# Designing a minibinder for a Halobaculum winged helix-turn-helix protein

The target is a winged helix-turn-helix domain-containing protein from an unclassified Halobaculum, possibly just one domain of it.

Target sequence: MPETTQNRWEEEDMKRQRLSEPSGWLHLTSNDHAQLLVDALIDGYPDSFNKTELADFAGVSRDTVYDHIELLEELDVAEDVNRGKQTRYRFDPDSDVSDAILAVDAAVQSAQEMDENC

Starting binder sequence: SKEEKARALEADIRRYRRAIARHERNIASGKYSEEDKDIMRFLKEYAQSNLQIAIRRLARVRQ

Folding the sequences together gives this model.
């Protein structure tokens, strides 16, 4: 087999394997629309949002919220705060994932500033 | 471009200032437990740190 063809097939196989059982990092970072929801939830704490309000505040479509909010709940980044009535979501500050998101954001901001100083 | 970077940093600065003001109002409001207020103080400090970084970055872009 040509080396280029074999390398392409090996690369595609590895990608398929990684996506079939994604790491926590890949899970969290695979969609920039989900990241916009995370930013909005953090910015709005302690306020809660229904899906329409969250979409408006995050600058995304309501369908985007529908597509991603369940993942954010599974990761304990968002919490449902209005049981027995219309579902409302709020940033969950007590989760390990939420702490890590804040820490990564701060580190990225600092790294960008240091790079610009060179 | 410099213009695009400056606009993004200006938006970040507005975002962080709004978050800080919101936390200050909520902490002062008397509506929240001490545990909730401790969380808001933490998030306020987080936003304050990022605000200062964004301000310095914007000043650098405009040099």
């Amino acid at each position: 087999m040509p080396e280029t063809t074999q390398n392409r097939w090996e690369e595609e196989d590895m990608k398929r394997q990684r996506l079939s059982e994604p790491s926590g990092w890949l899970h969290l970072t695979s969609n920039d629309h989900a990241q916009l929801l995370v930013d909005a939830l953090i910015d709005g704490y302690p306020d809660s949002f229904n899906k329409t309000e969250l979409a408006d505040f995050a600058g995304v479509s309501r369908d985007t919220v529908y597509d991603h909010i369940e993942l954010l709940e599974e990761l304990d980044v968002a919490e449902d705060v209005n049981r027995g009535k219309q579902t409302r979501y709020r940033f969950d500050p007590d989760s390990d994932v939420s702490d890590a998101i804040l820490a990564v954001d701060a580190a990225v901001q600092s790294a960008q500033e240091m790079d610009e100083n060179c | 471009s410099k213009e695009e970077k400056a606009r993004a940093l200006e938006a970040d600065i507005r975002r962080y200032r709004r978050a800080i003001a919101r936390h200050e109002r909520n902490i002062a409001s008397g509506k929240y437990s001490e545990e909730d207020k401790d969380i808001m103080r933490f998030l306020k400090e987080y936003a304050q740190s990022n605000l200062q970084i964004a301000i310095r970055r914007l000043a650098r872009v405009r040099q």

All structures and binding outcomes here are computed by a model, not measured.

## The two binder helices

Round 1 makes the replacements Y16→S, H23→M and N50→S. On the binder's first helix, Y16 hydrogen-bonds to target Q109 and H23 rests against target Y45; on the second, N50 hydrogen-bonds to target D105. The model finds the variant less likely to bind and cannot place it reliably. The serines may be too short to reach the old partners.

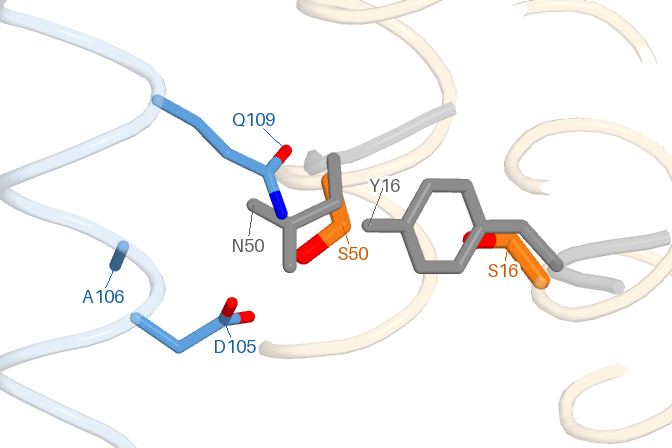
Binder N50→S and Y16→S near target D105, A106 and Q109, with old side chains gray, new ones orange and target residues blue. Dashes in these pictures mark polar contacts in a single prediction; some don't hold up in repeat predictions, and the text doesn't count them.

Round 2 tries D12→K, where the aspartate has no steady contact, and H23→Y, beside target Y45. This design is more likely to bind, by the model, and becomes the parent sequence. Y23 hydrogen-bonds to the backbone of target I42, while K12 grazes target Q109 and Q112. Binder N50 and I53 gain packing on target Q109 and S110 respectively, though binder R15 loses target D43. Either the new hydrogen bond or the charge reversal near an acidic surface could explain the gain.

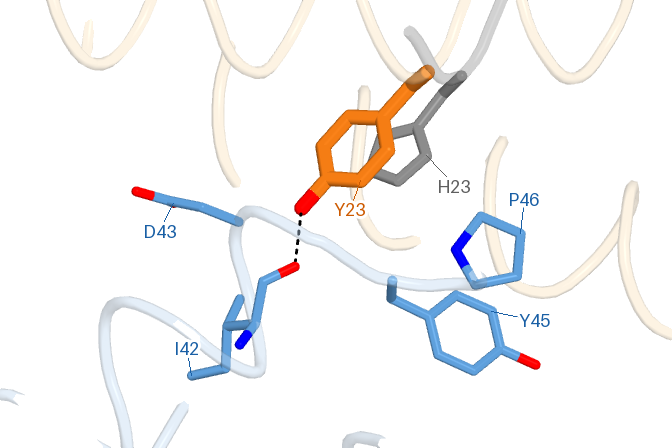
Binder H23→Y with target I42, D43, Y45 and P46.

Round 3 combines K5→R, Y16→W and Y32→Q. Binder K5 forms a salt bridge with target E116, Y16 bonds to target Q109, and Y32, in the loop between the helices, lies against target P46. Predicted binding becomes far less likely, with no dependable pose. Losing the tyrosine hydroxyl at 16 or the ring at 32 might matter, but the effects cannot be separated.

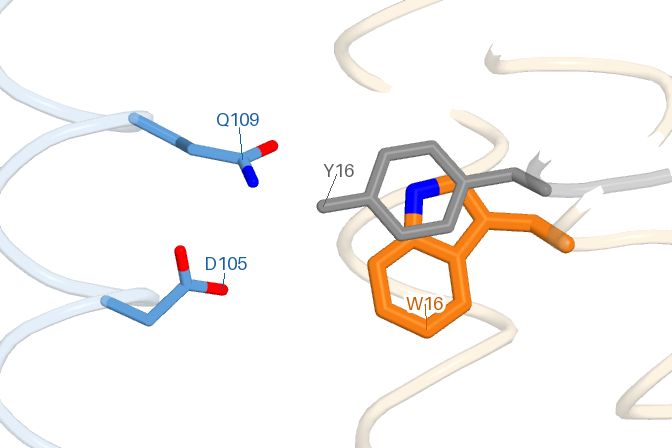
Binder Y16→W with target D105 and Q109.

## Along the target's C-terminal helix

Round 4 pairs Y16→L with R60→P. Besides the tyrosine's bond to target Q109, this involves an arginine near the binder's end that packs against and hydrogen-bonds to target E116 and N117. The variant is less likely to bind, by the model, and its position is uncertain. Neither new side chain can donate a hydrogen bond, and proline may also fray the helix.

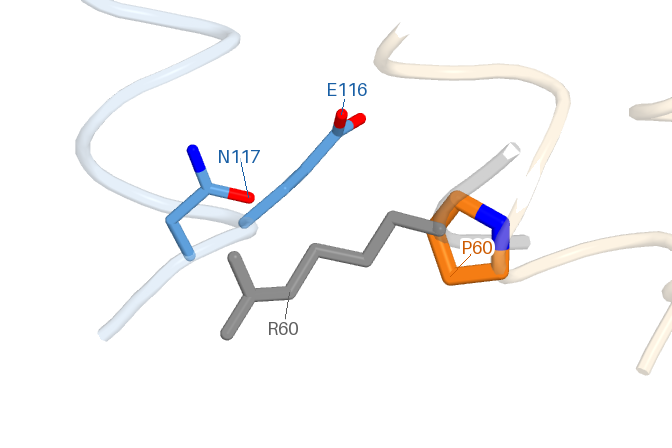
Binder R60→P with target E116 and N117.

Round 5 introduces K5→R, Y46→R and I53→R. Binder K5 pairs with target E116, Y46 leans on target L102 and hydrogen-bonds to D105, and I53 covers target Q109, S110 and E113. The model rates binding as much less likely and settles on no pose. Arginine would seem to suit these acidic neighbors, so the old contacts do not explain the result.

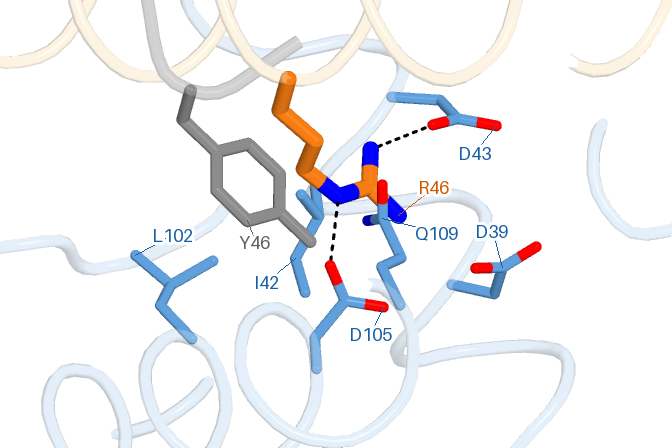
Binder Y46→R with target D39, I42, D43, L102, D105 and Q109.

In round 6, K12→V changes a binder lysine that only brushes target Q109 and Q112, and R56→Y changes an arginine salt-bridged to target E113. Binding is far less likely in the model, which offers no reliable complex. Both replacements remove positive charge, plausibly a liability against this target.

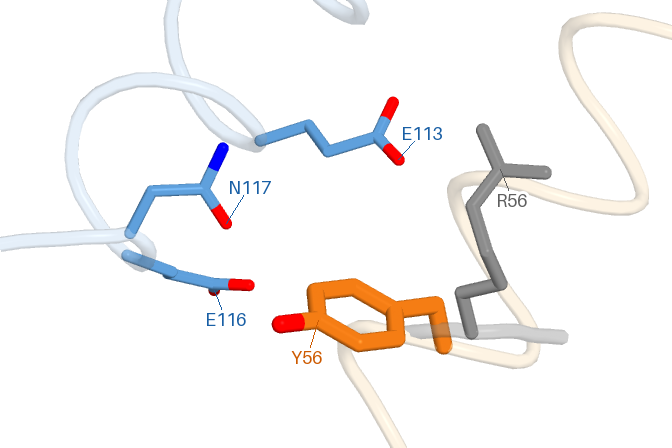
Binder R56→Y with target E113, E116 and N117.

## The target's loops and the ends of the interface

Round 7 brings R22→D, L43→Y and R57→Q. Binder R22 pairs with target D47, L43 nestles against target Y45 and F91, and R57 lies along target Q112, E113 and E116, hydrogen-bonding to the first and salt-bridging to the last. The modelled likelihood of binding falls sharply, and no pose is convincing. Aspartate could repel target D47, glutamine cannot form a salt bridge, and tyrosine may crowd the leucine's site.

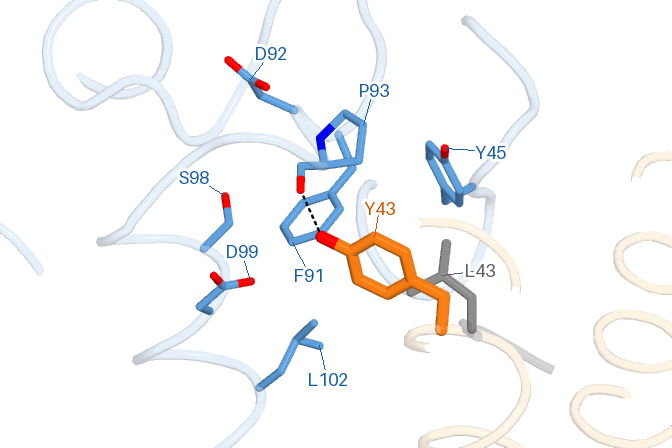
Binder L43→Y with target Y45, F91, D92, P93, S98, D99 and L102.

Round 8 tests Y23→H, E35→R and I39→T. Binder Y23 bonds to the backbone of target I42, E35 sits near the like-charged target D94, and I39 contacts target Y45 and P93. By the model, the variant is about as likely to bind as the parent sequence, which is retained. R35 forms a salt bridge with target D94 and T39 keeps the isoleucine's partners, but H23 only skims target Y45, and binder R57 stops packing on target E116. Gains and losses may cancel.

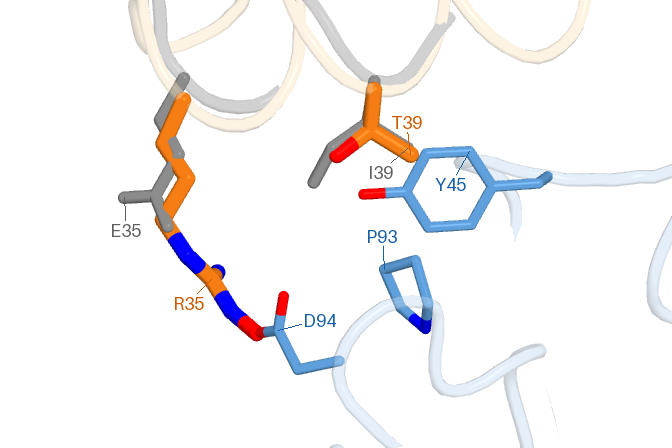
Binder I39→T and E35→R with target Y45, P93 and D94.

Round 9 makes R22→Y, R56→K and R57→A, at binder arginines that pair with target D47, E113 and E116 respectively. The result is much less likely to bind, by the model, and has no trustworthy placement. Only position 56 stays charged, so lost attraction at both ends of the interface is a reasonable explanation.

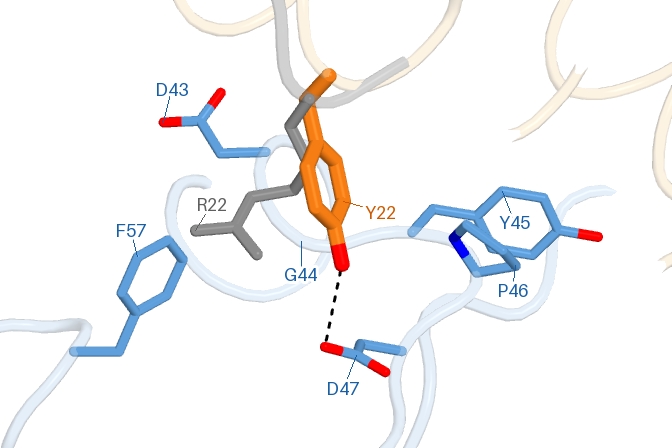
Binder R22→Y with target D43, G44, Y45, P46, D47 and F57.

Round 10 couples N26→W, where the binder's asparagine touches target P46, with R57→L, where the arginine spans target Q112, E113 and E116. The model makes binding far less likely and leaves the pose unresolved. Leucine offers packing without the arginine's polar bonds, and tryptophan may be too large for position 26.

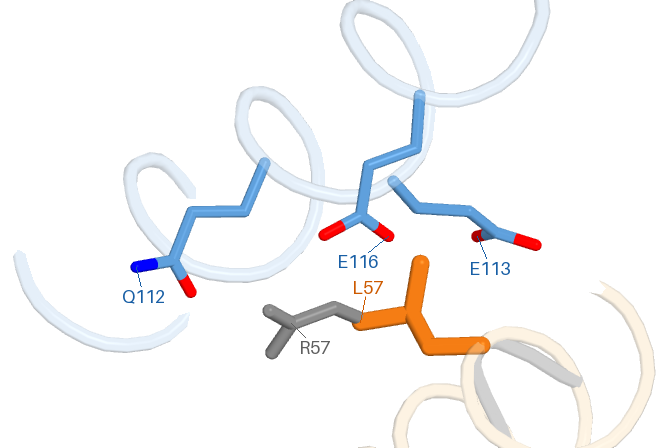
Binder R57→L, laid onto the earlier design's pose, with target Q112, E113 and E116.

Round 11 applies Y16→L, N26→F and R57→E, at binder residues that meet target Q109, P46 and the Q112–E116 stretch respectively. This variant too is far less likely to bind in the model, with no settled pose. Glutamate would face the target's own glutamates. Glutamine, alanine, leucine and glutamate at 57 all accompany large losses, which suggests that the positive charge matters, although none is tested alone.

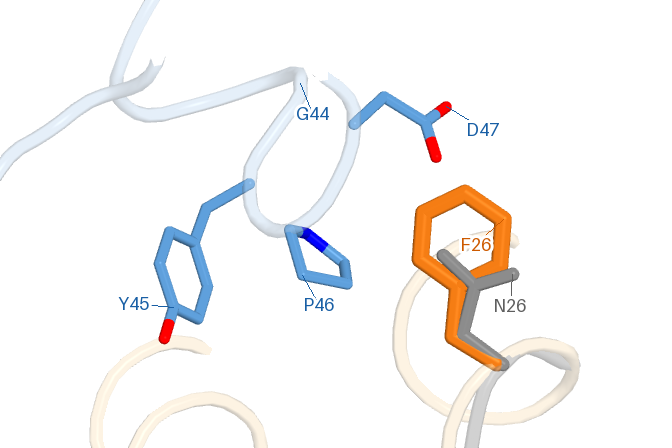
Binder N26→F, laid onto the earlier design's pose, with target G44, Y45, P46 and D47.

Round 12 consists of K12→S, E35→R and Q52→E. Binder K12 lightly touches target Q109 and Q112, E35 lies near target D94, and Q52 has no steady partner. Binding comes out less likely, by the model. R35 again bridges to target D94, but S12 and E52 make no lasting contact, and binder I53 slips off target S110. The new bridge may be outweighed by the shift toward negative charge at 12 and 52.

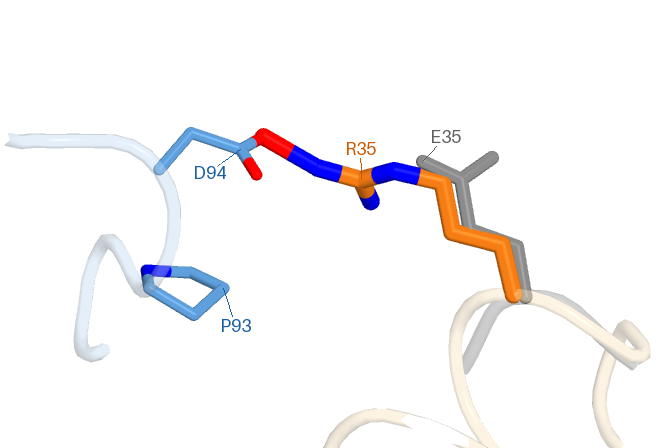
Binder E35→R with target P93 and D94.

## The center of the interface and its edges

Round 13 makes M40→A, Y46→R and I53→R. Binder M40 presses on target Y45 and P46, Y46 meets target L102 and D105, and I53 lies over target Q109, S110 and E113. The model finds this design far more likely to bind, and it becomes the parent sequence.

R46 and R53 keep the old packing partners while forming salt bridges with target D105 and E113 respectively. Arginine suits such sites because its long stem can pack while its tip pairs with an acid. A40 makes only slight contact, but binder Y23, Y32 and D36 gain contacts with target D43, D47 and P46 respectively. Binder F42, L43 and R56 give up some packing.

The same arginines fare badly in round 5, alongside K5→R and with M40 still present. Perhaps alanine lets the binder settle against the target's loop, or perhaps K5→R is harmful; these variants cannot tell us which.

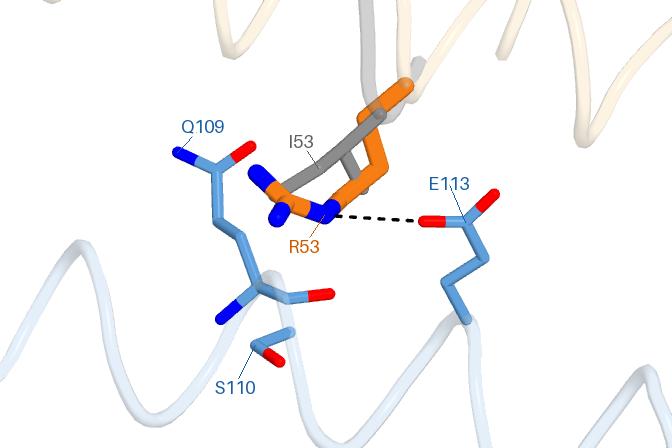
Binder I53→R with target Q109, S110 and E113.

Round 14 tries N26→D, F42→G and R46→K. Binder N26 contacts target P46, F42 now only grazes target L102, and R46 packs on that leucine while pairing with target D105. Modelled binding is much less likely, and no clear pose emerges. Aspartate brings negative charge near target D47, glycine may destabilize the helix, and lysine may not reproduce the arginine's geometry.

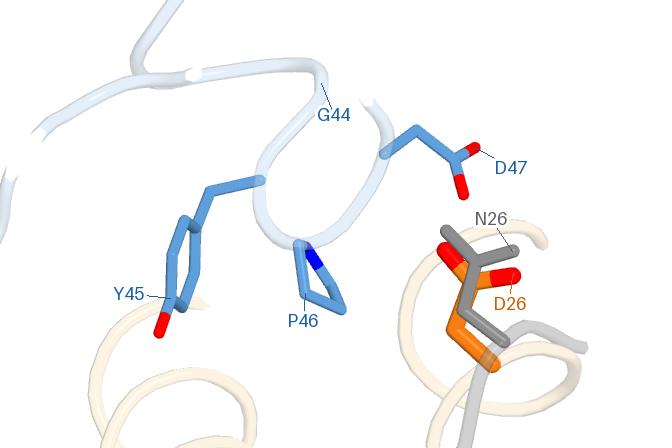
Binder N26→D with target G44, Y45, P46 and D47.

Round 15 combines A19→K, R53→A and R60→Y. Binder A19 sits against target D43, R53 covers target Q109, S110 and E113, and R60 holds target E116 and N117. By the model, the variant is far less likely to bind. K19 gains a salt bridge with target D43, but A53 hardly reaches target E113 and Y60 keeps only packing on target E116. The new bridge apparently cannot make up for the lost arginines.

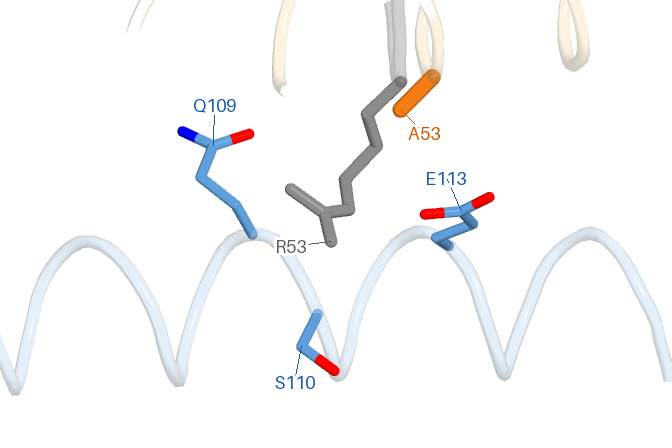
Binder R53→A with target Q109, S110 and E113.

Round 16 makes K12→P, Y23→N and D36→I. Binder K12 now hydrogen-bonds to target Q109, and Y23 engages target I42 and D43. Binder D36 hydrogen-bonds to target Y45, packs on P46 and forms a salt bridge with R90. The predicted chance of binding drops steeply, without a credible pose. Proline could break the first helix, asparagine has less reach than tyrosine, and isoleucine cannot make the aspartate's polar bonds.

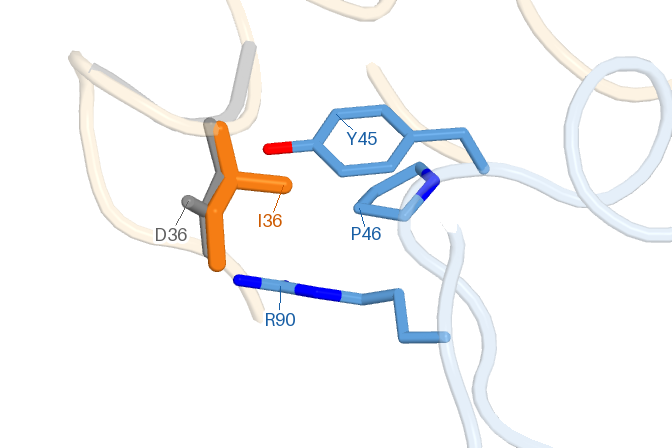
Binder D36→I, laid onto the earlier design's pose, with target Y45, P46 and R90.

## What the target asks of a binder

The best design is that of round 13, carrying D12→K, H23→Y, M40→A, Y46→R and I53→R. The model is confident of its interface and finds it far more likely to bind than the starting design.

Final binder sequence: SKEEKARALEAKIRRYRRAIARYERNIASGKYSEEDKDIARFLKERAQSNLQRAIRRLARVRQ

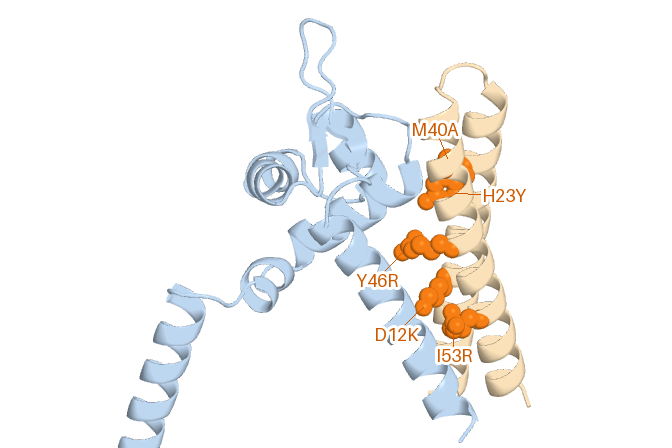
The whole final complex, with the target pale blue, the binder pale orange and side chains that differ from the start as orange spheres.

The predictions favor long, positively charged side chains along the target's acidic C-terminal helix. Binder R46 pairs with target D105, R53 and R56 with target E113, and K5 and R57 with target E116, while R60 holds the helix's end. Binder K12 and Y16 supply hydrogen bonds to target Q109.

Around the target's Y45–D47 loop, the predictions favor mixed chemistry: tyrosines at binder 23 and 32, asparagine at 26, and nonpolar packing from I39 and L43, with a small residue fitting at 40. Charges should match their local partners, as binder R22 does with target D47 and binder D36 with target R90.

They disfavor variants that remove the interface arginines, replace Y16, add bulky rings at 26, or put proline or glycine into the helices. Since replacements come in groups, these preferences are inferences. An extra salt bridge at binder 19 or 35 brings no net predicted gain when other contacts are given up with it.